Mutations in a nanobody directed at a MurR/RpiR family regulator

The nanobody covered a largely helical surface of its target, a DNA-binding transcriptional regulator of the MurR/RpiR family. This surface joined a short stretch from the middle of the chain to the C-terminal helix, and mixed hydrophobic side chains with charged ones. All structures and outcomes were computed rather than measured, so the effects on binding may be mistaken.

Target sequence: MLPFSSPQTSPSIRDLKQLIAERRIDFPALPEKAMRLLLSQPEIIAFGTLQSVARSCGVSGTTIMRLASRSGYSSFKEMKGAFRQYLISVARMNQ

Starting nanobody: QVQLQESGGGLVQAGGSLRLSCAASGNTSGLLYMGWYRQAPGKEREFVAAINIRGRTTYADSVKGRFTISRDNAKNTVYLQMNSLKPEDTAVYYCASLENEYWGQGTQVTVSS

Computed backbone of the complex, before any changes:
């Protein structure tokens, strides 16, 4: 009940990991490769740009944008934001 | 509220080493994740390495095995040890904080062949 305070309408990274583990979301080979790297090393996208993430993942920027769309994000910026929030929350909880 | 100051850049021959420092000052209680980026002339900024307050590290593939990020929480300082430097490592290196997207002014690293 927070429609005007930036409500979360896309999956969190925690939710996305669970959907992937349950095979509720599936990816073609290249987006899957990129997603595996980003989930294991979320700092790459949290600190990155579209081009730097694509380079680190060994795929095109178009593949990264396709990954974001298939993951339920409306943009690369939204996906990057979800990863940033995930990293901050993990660091805070483990303190 | 937080200021980040990089130091330790310079001119070095290929195969050499440099150690960069990033000193944080001000209200440093929110510095849960720190990282390094670099930008070569005419290229986009790229991720180099990051470290969280507990010491978890992540590296770009291009620097794995050559660069080591570390932090001294007592001094609020993050370091980047750069070994086996190559001409393609030439760039301005920036320290950054994940929480506030603050950037330092950068330190130039130039690797000559």
């Amino acid at each position: 009940m927070l429609p005007f305070s930036s409500p979360q309408t896309s999956p969190s990274i925690r939710d996305l990991k669970q959907l992937i583990a349950e095979r509720r979301i599936d990816f073609p080979a290249l987006p899957e490769k990129a997603m595996r790297l980003l989930l294991s090393q979320p700092e790459i996208i949290a600190f990155g740009t579209l081009q730097s993430v694509a380079r680190s993942c060994g795929v095109s920027g178009t593949t990264i944008m396709r990954l974001a769309s298939r993951s339920g994000y409306s943009s690369f910026k939204e996906m990057k934001g979800a990863f940033r929030q995930y990293l901050i929350s993990v660091a805070r909880m483990n303190q | 509220q937080v200021q980040l100051q990089e130091s330790g850049g310079g001119l070095v021959q290929a195969g050499g080493s440099l150690r960069l420092s990033c000193a944080a000052s001000g209200n440093t209680s929110g510095l849960l994740y720190m990282g390094w980026y670099r930008q070569a002339p005419g290229k986009e900024r790229e991720f180099v390495a990051a470290i969280n307050i507990r010491g978890r590290t992540t590296y770009a593939d291009s620097v794995k095995g050559r660069f080591t990020i570390s932090r001294d929480n007592a001094k609020n300082t993050v370091y980047l040890q750069m070994n086996s430097l190559k001409p393609e490592d030439t760039a301005v290196y920036y320290c950054a904080s994940l929480e506030n997207e603050y950037w330092g002014q950068g330190t130039q690293v130039t690797v000559s062949s």

Residues were numbered sequentially along each chain, without an antibody numbering scheme. Every mutation was in the nanobody. Each variant was built on and compared with the reference, the best design up to that point, initially the starting sequence.

Y33R replaced a CDR1 tyrosine that hydrogen-bonded to target E43 and lay against target F47 and L87. Applied to this binder, it was predicted to be highly detrimental to binding and was dropped. No reliable pose emerged. Arginine could in principle pair with E43, but it was probably a poor substitute for an aromatic ring beside the hydrophobic residues.

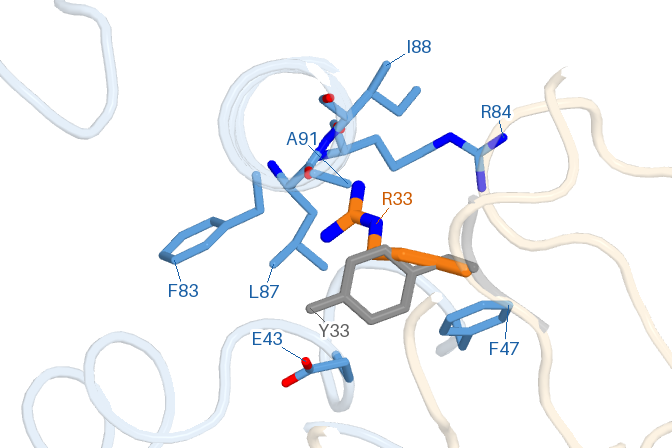
Y33R laid onto the reference pose near target E43, F47 and L87, with the old side chain gray, the new one orange and target residues blue. These views use one predicted model apiece and draw its polar contacts as dashes; the description keeps to bonds found in a majority of the models.

E99Y altered a CDR3 glutamate that rested on target I88. The modelled variant might well bind far less tightly than the reference, and it was set aside. It could not be placed on the target with confidence. The ring may have been too bulky, or the lost negative charge may have mattered near target R92.

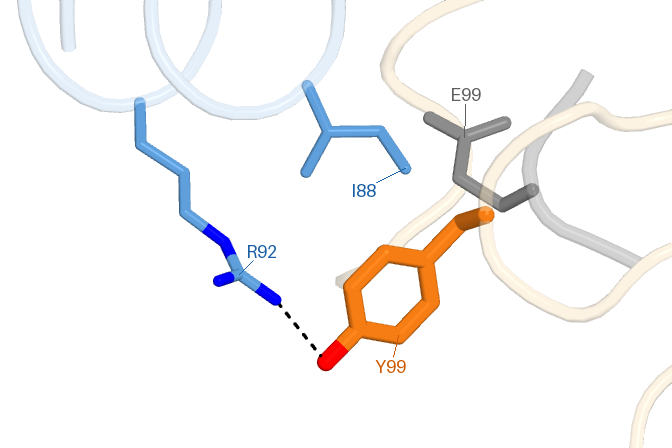
E99Y beside target I88 and R92.

R54I+E101T changed CDR2 R54, which touched target N94 and hydrogen-bonded to its backbone, and CDR3 E101, which formed a salt bridge with target R84. The variant was predicted to bind much less strongly than the reference and was discarded. No dependable complex was obtained. Losing either polar interaction could have contributed, but the mutations were not tested separately.

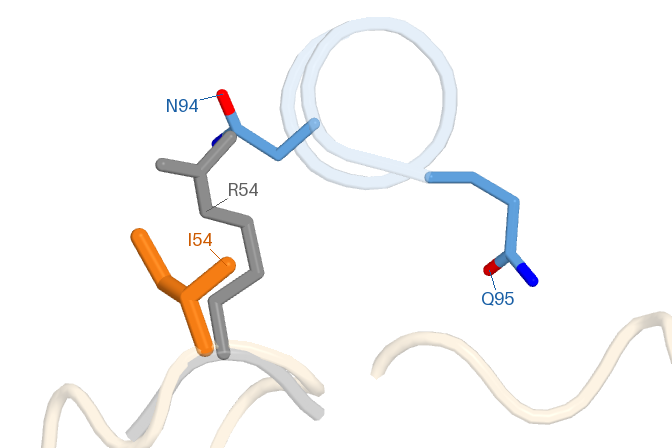
R54I beside target N94 and Q95.

L32Y replaced a CDR1 leucine lying against target A91 and R92. The mutation was predicted to benefit binding, and the variant became the reference. The tyrosine kept those contacts and also reached target I88. Covering more of the C-terminal helix may have helped in this setting, although that did not establish a need for a ring.

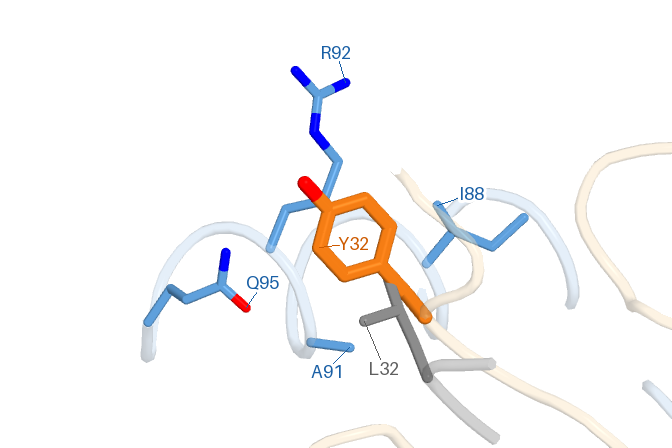
L32Y with target I88, A91, R92 and Q95.

N52M changed a CDR2 asparagine that only grazed target A91. Taken alone, it was expected to give looser binding than the reference and was not retained. Methionine made fuller contact with A91, but nanobody Y33 lost its contact with target F47. The longer side chain seemed to gain local packing at the expense of the neighbouring aromatic contact.

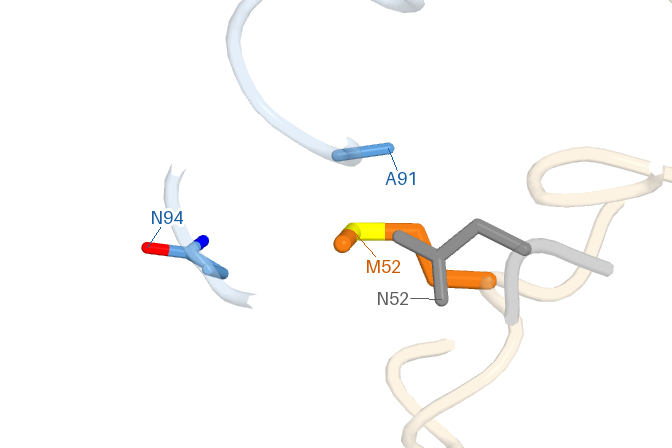
N52M near target A91 and N94.

Y33W+R56K altered two positions near target E43. In the reference, Y33 hydrogen-bonded to E43 and touched it along with target F47 and L87. CDR2 R56, salt-bridged to E43 in the starting model, now had no stable contact. The variant was computed to bind more strongly and became the reference.

The tryptophan covered the same target residues and hydrogen-bonded to the backbone of L87, while the lysine formed a salt bridge with E43. The pose shifted, bringing nanobody T58 onto target F47 and ending the packing of nanobody E101 against target R84. A broader ring and a restored charge pair were both plausible contributors, and neither could be credited alone.

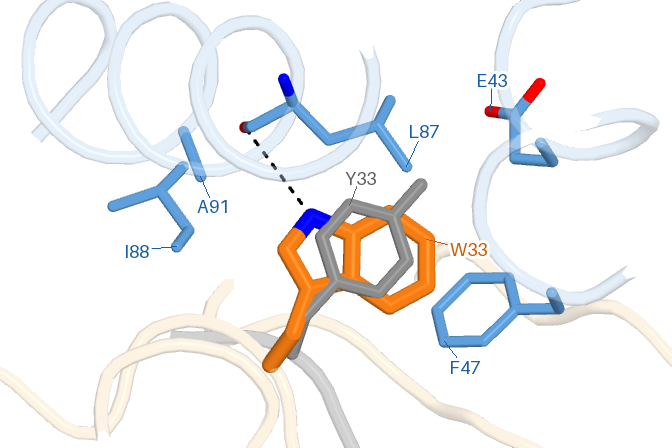
Y33W among target E43, F47, L87, I88 and A91.

I53L exchanged a CDR2 isoleucine that lightly brushed target A91 and Q95 for its isomer. It was predicted to be severely detrimental to binding and was rejected. The leucine held no lasting target contact, although nanobody K56 gained packing against target E43. These small changes did not explain so large an effect; branching close to the backbone may have helped to shape the loop.

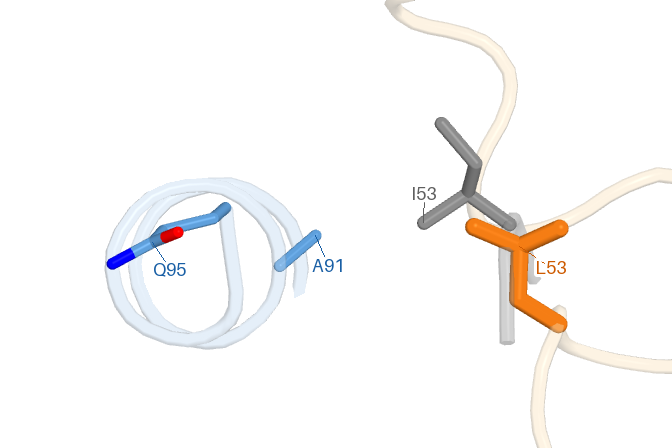
I53L near target A91 and Q95.

E99V replaced the glutamate resting on target I88 with a small hydrophobic residue. In the model, this variant appeared to bind less tightly, so the reference stood. Valine still touched I88, and nanobody I53 gained contact with target Q95, but nanobody L98 lost target L87. Since both tyrosine and valine fared worse than glutamate, packing on I88 was probably only part of this position's role.

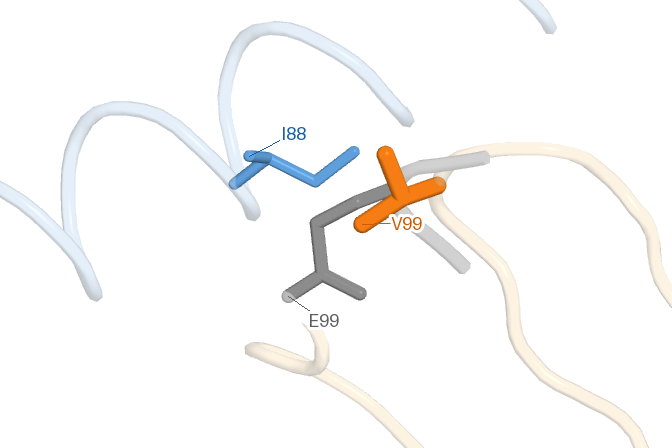
E99V beside target I88.

T58H changed a CDR2 threonine in contact with target E43 and F47. Predicted binding was stronger than that of the reference, and the mutation was carried forward. Histidine retained both partners and extended to target I44, while nanobody R54 gained packing against target Q95. A flat, polar ring plausibly suited a spot where an acidic residue adjoined hydrophobic ones.

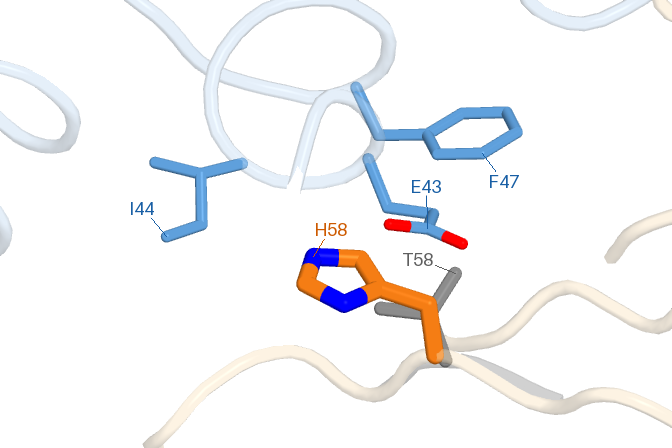
T58H with target E43, I44 and F47.

L98G removed a CDR3 side chain that sat against target F47, R84, L87 and I88. The mutation was predicted to harm binding greatly and was dropped. The model gave no trustworthy pose. Glycine presumably left a gap where leucine had bridged the two parts of the target surface, and it may also have loosened the loop.

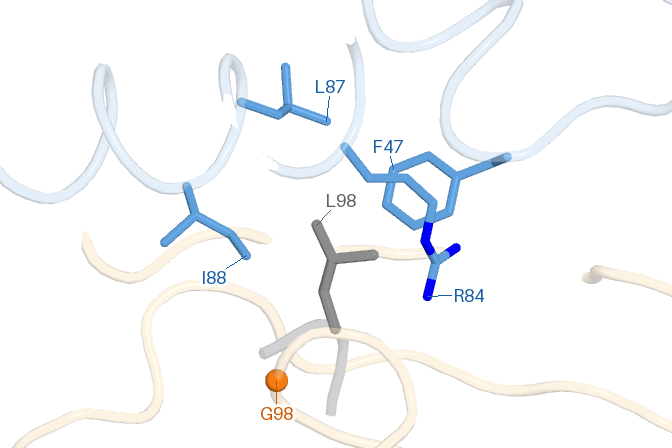
L98G laid onto the reference pose among target F47, R84, L87 and I88.

Y32D replaced the tyrosine, which at this stage touched target A91, R92 and Q95. The variant was expected to bind about as tightly as the reference, which was kept. Aspartate contacted only A91, and nanobody R54 lost its contacts with target N94 and Q95, including the hydrogen bond to the N94 backbone. The contacts did not explain why these losses cost so little, but the result suggested that the ring at position 32 was dispensable.

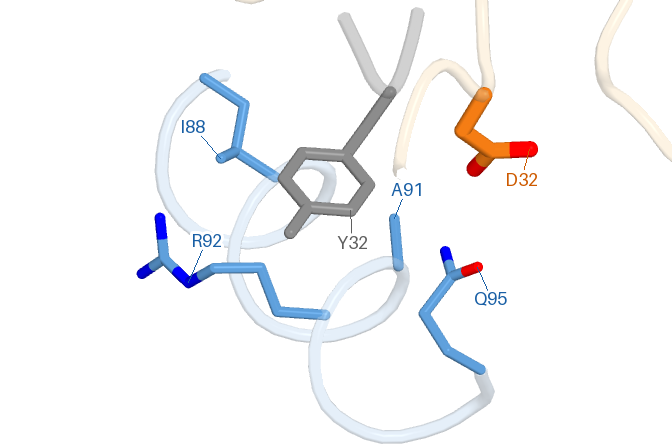
Y32D with target I88, A91, R92 and Q95.

L98P substituted the leucine lying between target F47 and the helix bearing R84, L87 and I88. Computed binding was far weaker than for the reference, and the variant was discarded. No convincing complex was found. Proline lacked the reach of leucine and also constrained the backbone, either of which could have disrupted the fit.

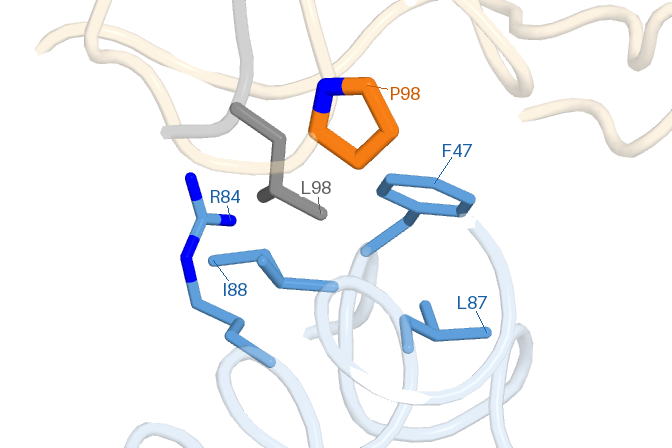
L98P among target F47, R84, L87 and I88.

Y32L+W33Y restored the starting residues at two CDR1 positions. Y32 had touched target A91, R92 and Q95, and W33 had covered target E43, F47 and L87. Together, the mutations were predicted to be strongly detrimental to binding and were not kept. Both residues resumed their original contacts, and the backbone of nanobody L98 hydrogen-bonded to target R84, but nanobody H58 lost target F47. Given the tolerance for aspartate at position 32, loss of the tryptophan was the likelier cause, though it was not isolated.

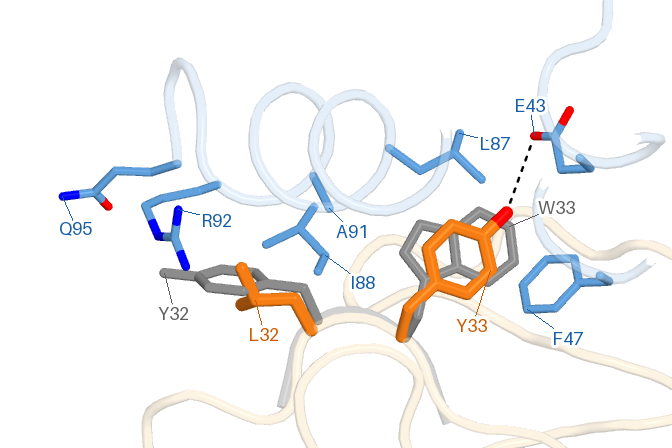
Y32L+W33Y with target E43, F47, L87, A91 and R92.

Y32A+R54N shortened two side chains near the target's C-terminus. Y32 lay against target A91, R92 and Q95, while R54 touched target N94 and Q95 and hydrogen-bonded to their backbones. The model suggested tighter binding, and this variant became the reference.

The alanine contacted target I88, and the asparagine touched N94 and hydrogen-bonded to the backbone of A91. Target R92 gained a hydrogen bond from the backbone of nanobody G30 and a salt bridge with nanobody E99. The smaller residues may have let the loops settle closer around the helix, but their separate contributions were unknown.

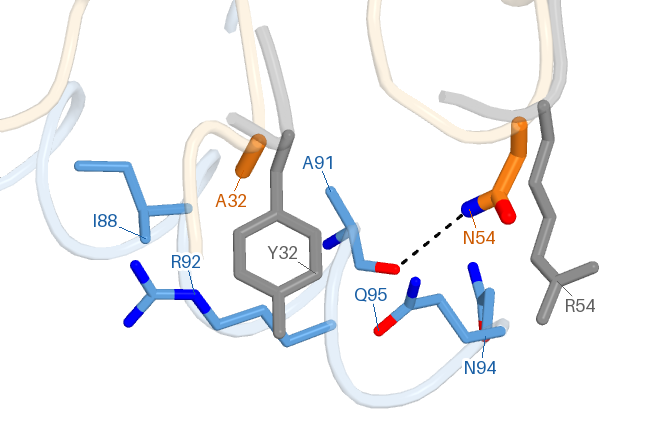
Y32A+R54N with target I88, A91, R92, N94 and Q95.

L98R replaced the leucine that contacted target F47, R84, L87 and I88 and whose backbone hydrogen-bonded to R84. The variant was predicted to bind much less strongly and was rejected. Its pose could not be determined reliably. Arginine would have brought a positive charge into a largely hydrophobic site beside R84. Like the glycine and proline results, this pointed to a need for a nonpolar side chain that filled the space.

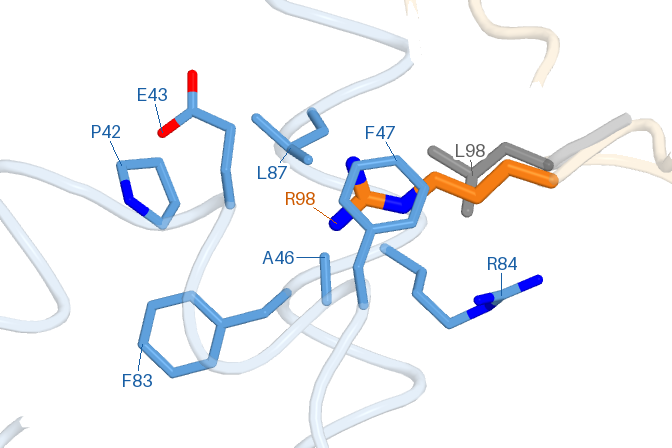
L98R laid onto the reference pose near target E43, F47, R84 and L87.

N52R changed the asparagine, which now rested against target A91. It was predicted to be markedly detrimental to binding, and the reference remained. Arginine only skimmed target V90 and A91. Nanobody G30 lost its hydrogen bond to target R92, while nanobody A32 and I53 lost contact with target I88 and Q95, respectively. As with methionine, a long side chain appeared to disturb the surrounding interface.

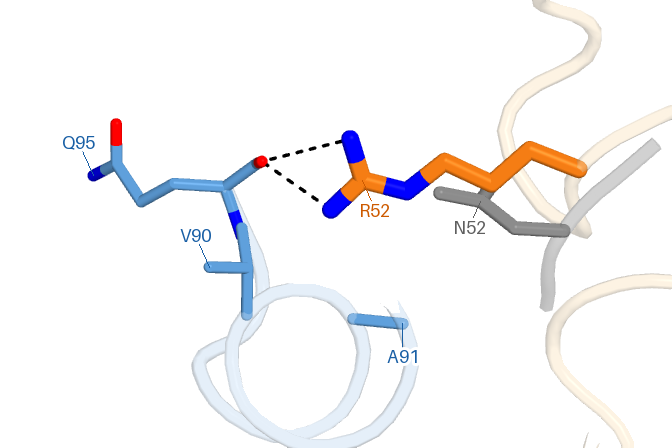
N52R near target V90, A91 and Q95.

The best design overall was the Y32A+R54N variant, which differed from the start by L32A+Y33W+R54N+R56K+T58H. It was predicted to bind far better than the starting nanobody, with a confidently modelled interface.

Final nanobody: QVQLQESGGGLVQAGGSLRLSCAASGNTSGLAWMGWYRQAPGKEREFVAAININGKTHYADSVKGRFTISRDNAKNTVYLQMNSLKPEDTAVYYCASLENEYWGQGTQVTVSS

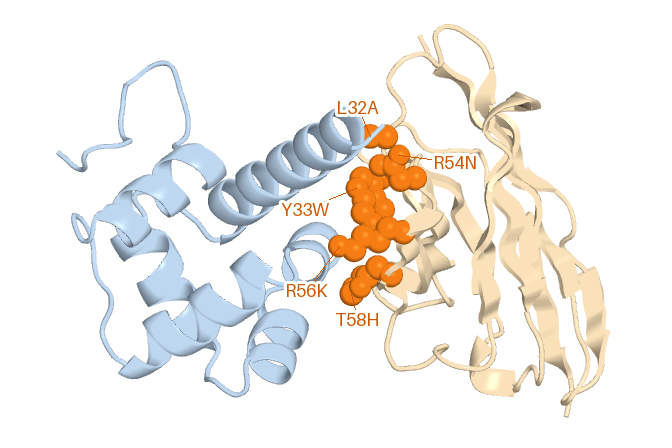
The final complex, with the target pale blue, the nanobody pale orange and the side chains that differ from the start as orange spheres.

The predictions favored a binder that covered the hydrophobic patch of target F47, L87 and I88 with leucine at position 98 and a large aromatic residue at 33, supported by nanobody F47 and A50. Near target E43 and I44, they favored histidine at 58, with lysine at 56 supplying a salt bridge. Along the C-terminal helix, they favored glutamate at 99 opposite target R92, a compact asparagine at 52 and isoleucine at 53. Position 32 accepted varied side chains, and did best as alanine paired with asparagine at 54. The changes to avoid were arginine at 33 or 98, glycine or proline at 98, long side chains at 52, leucine at 53, and tyrosine or valine at 99.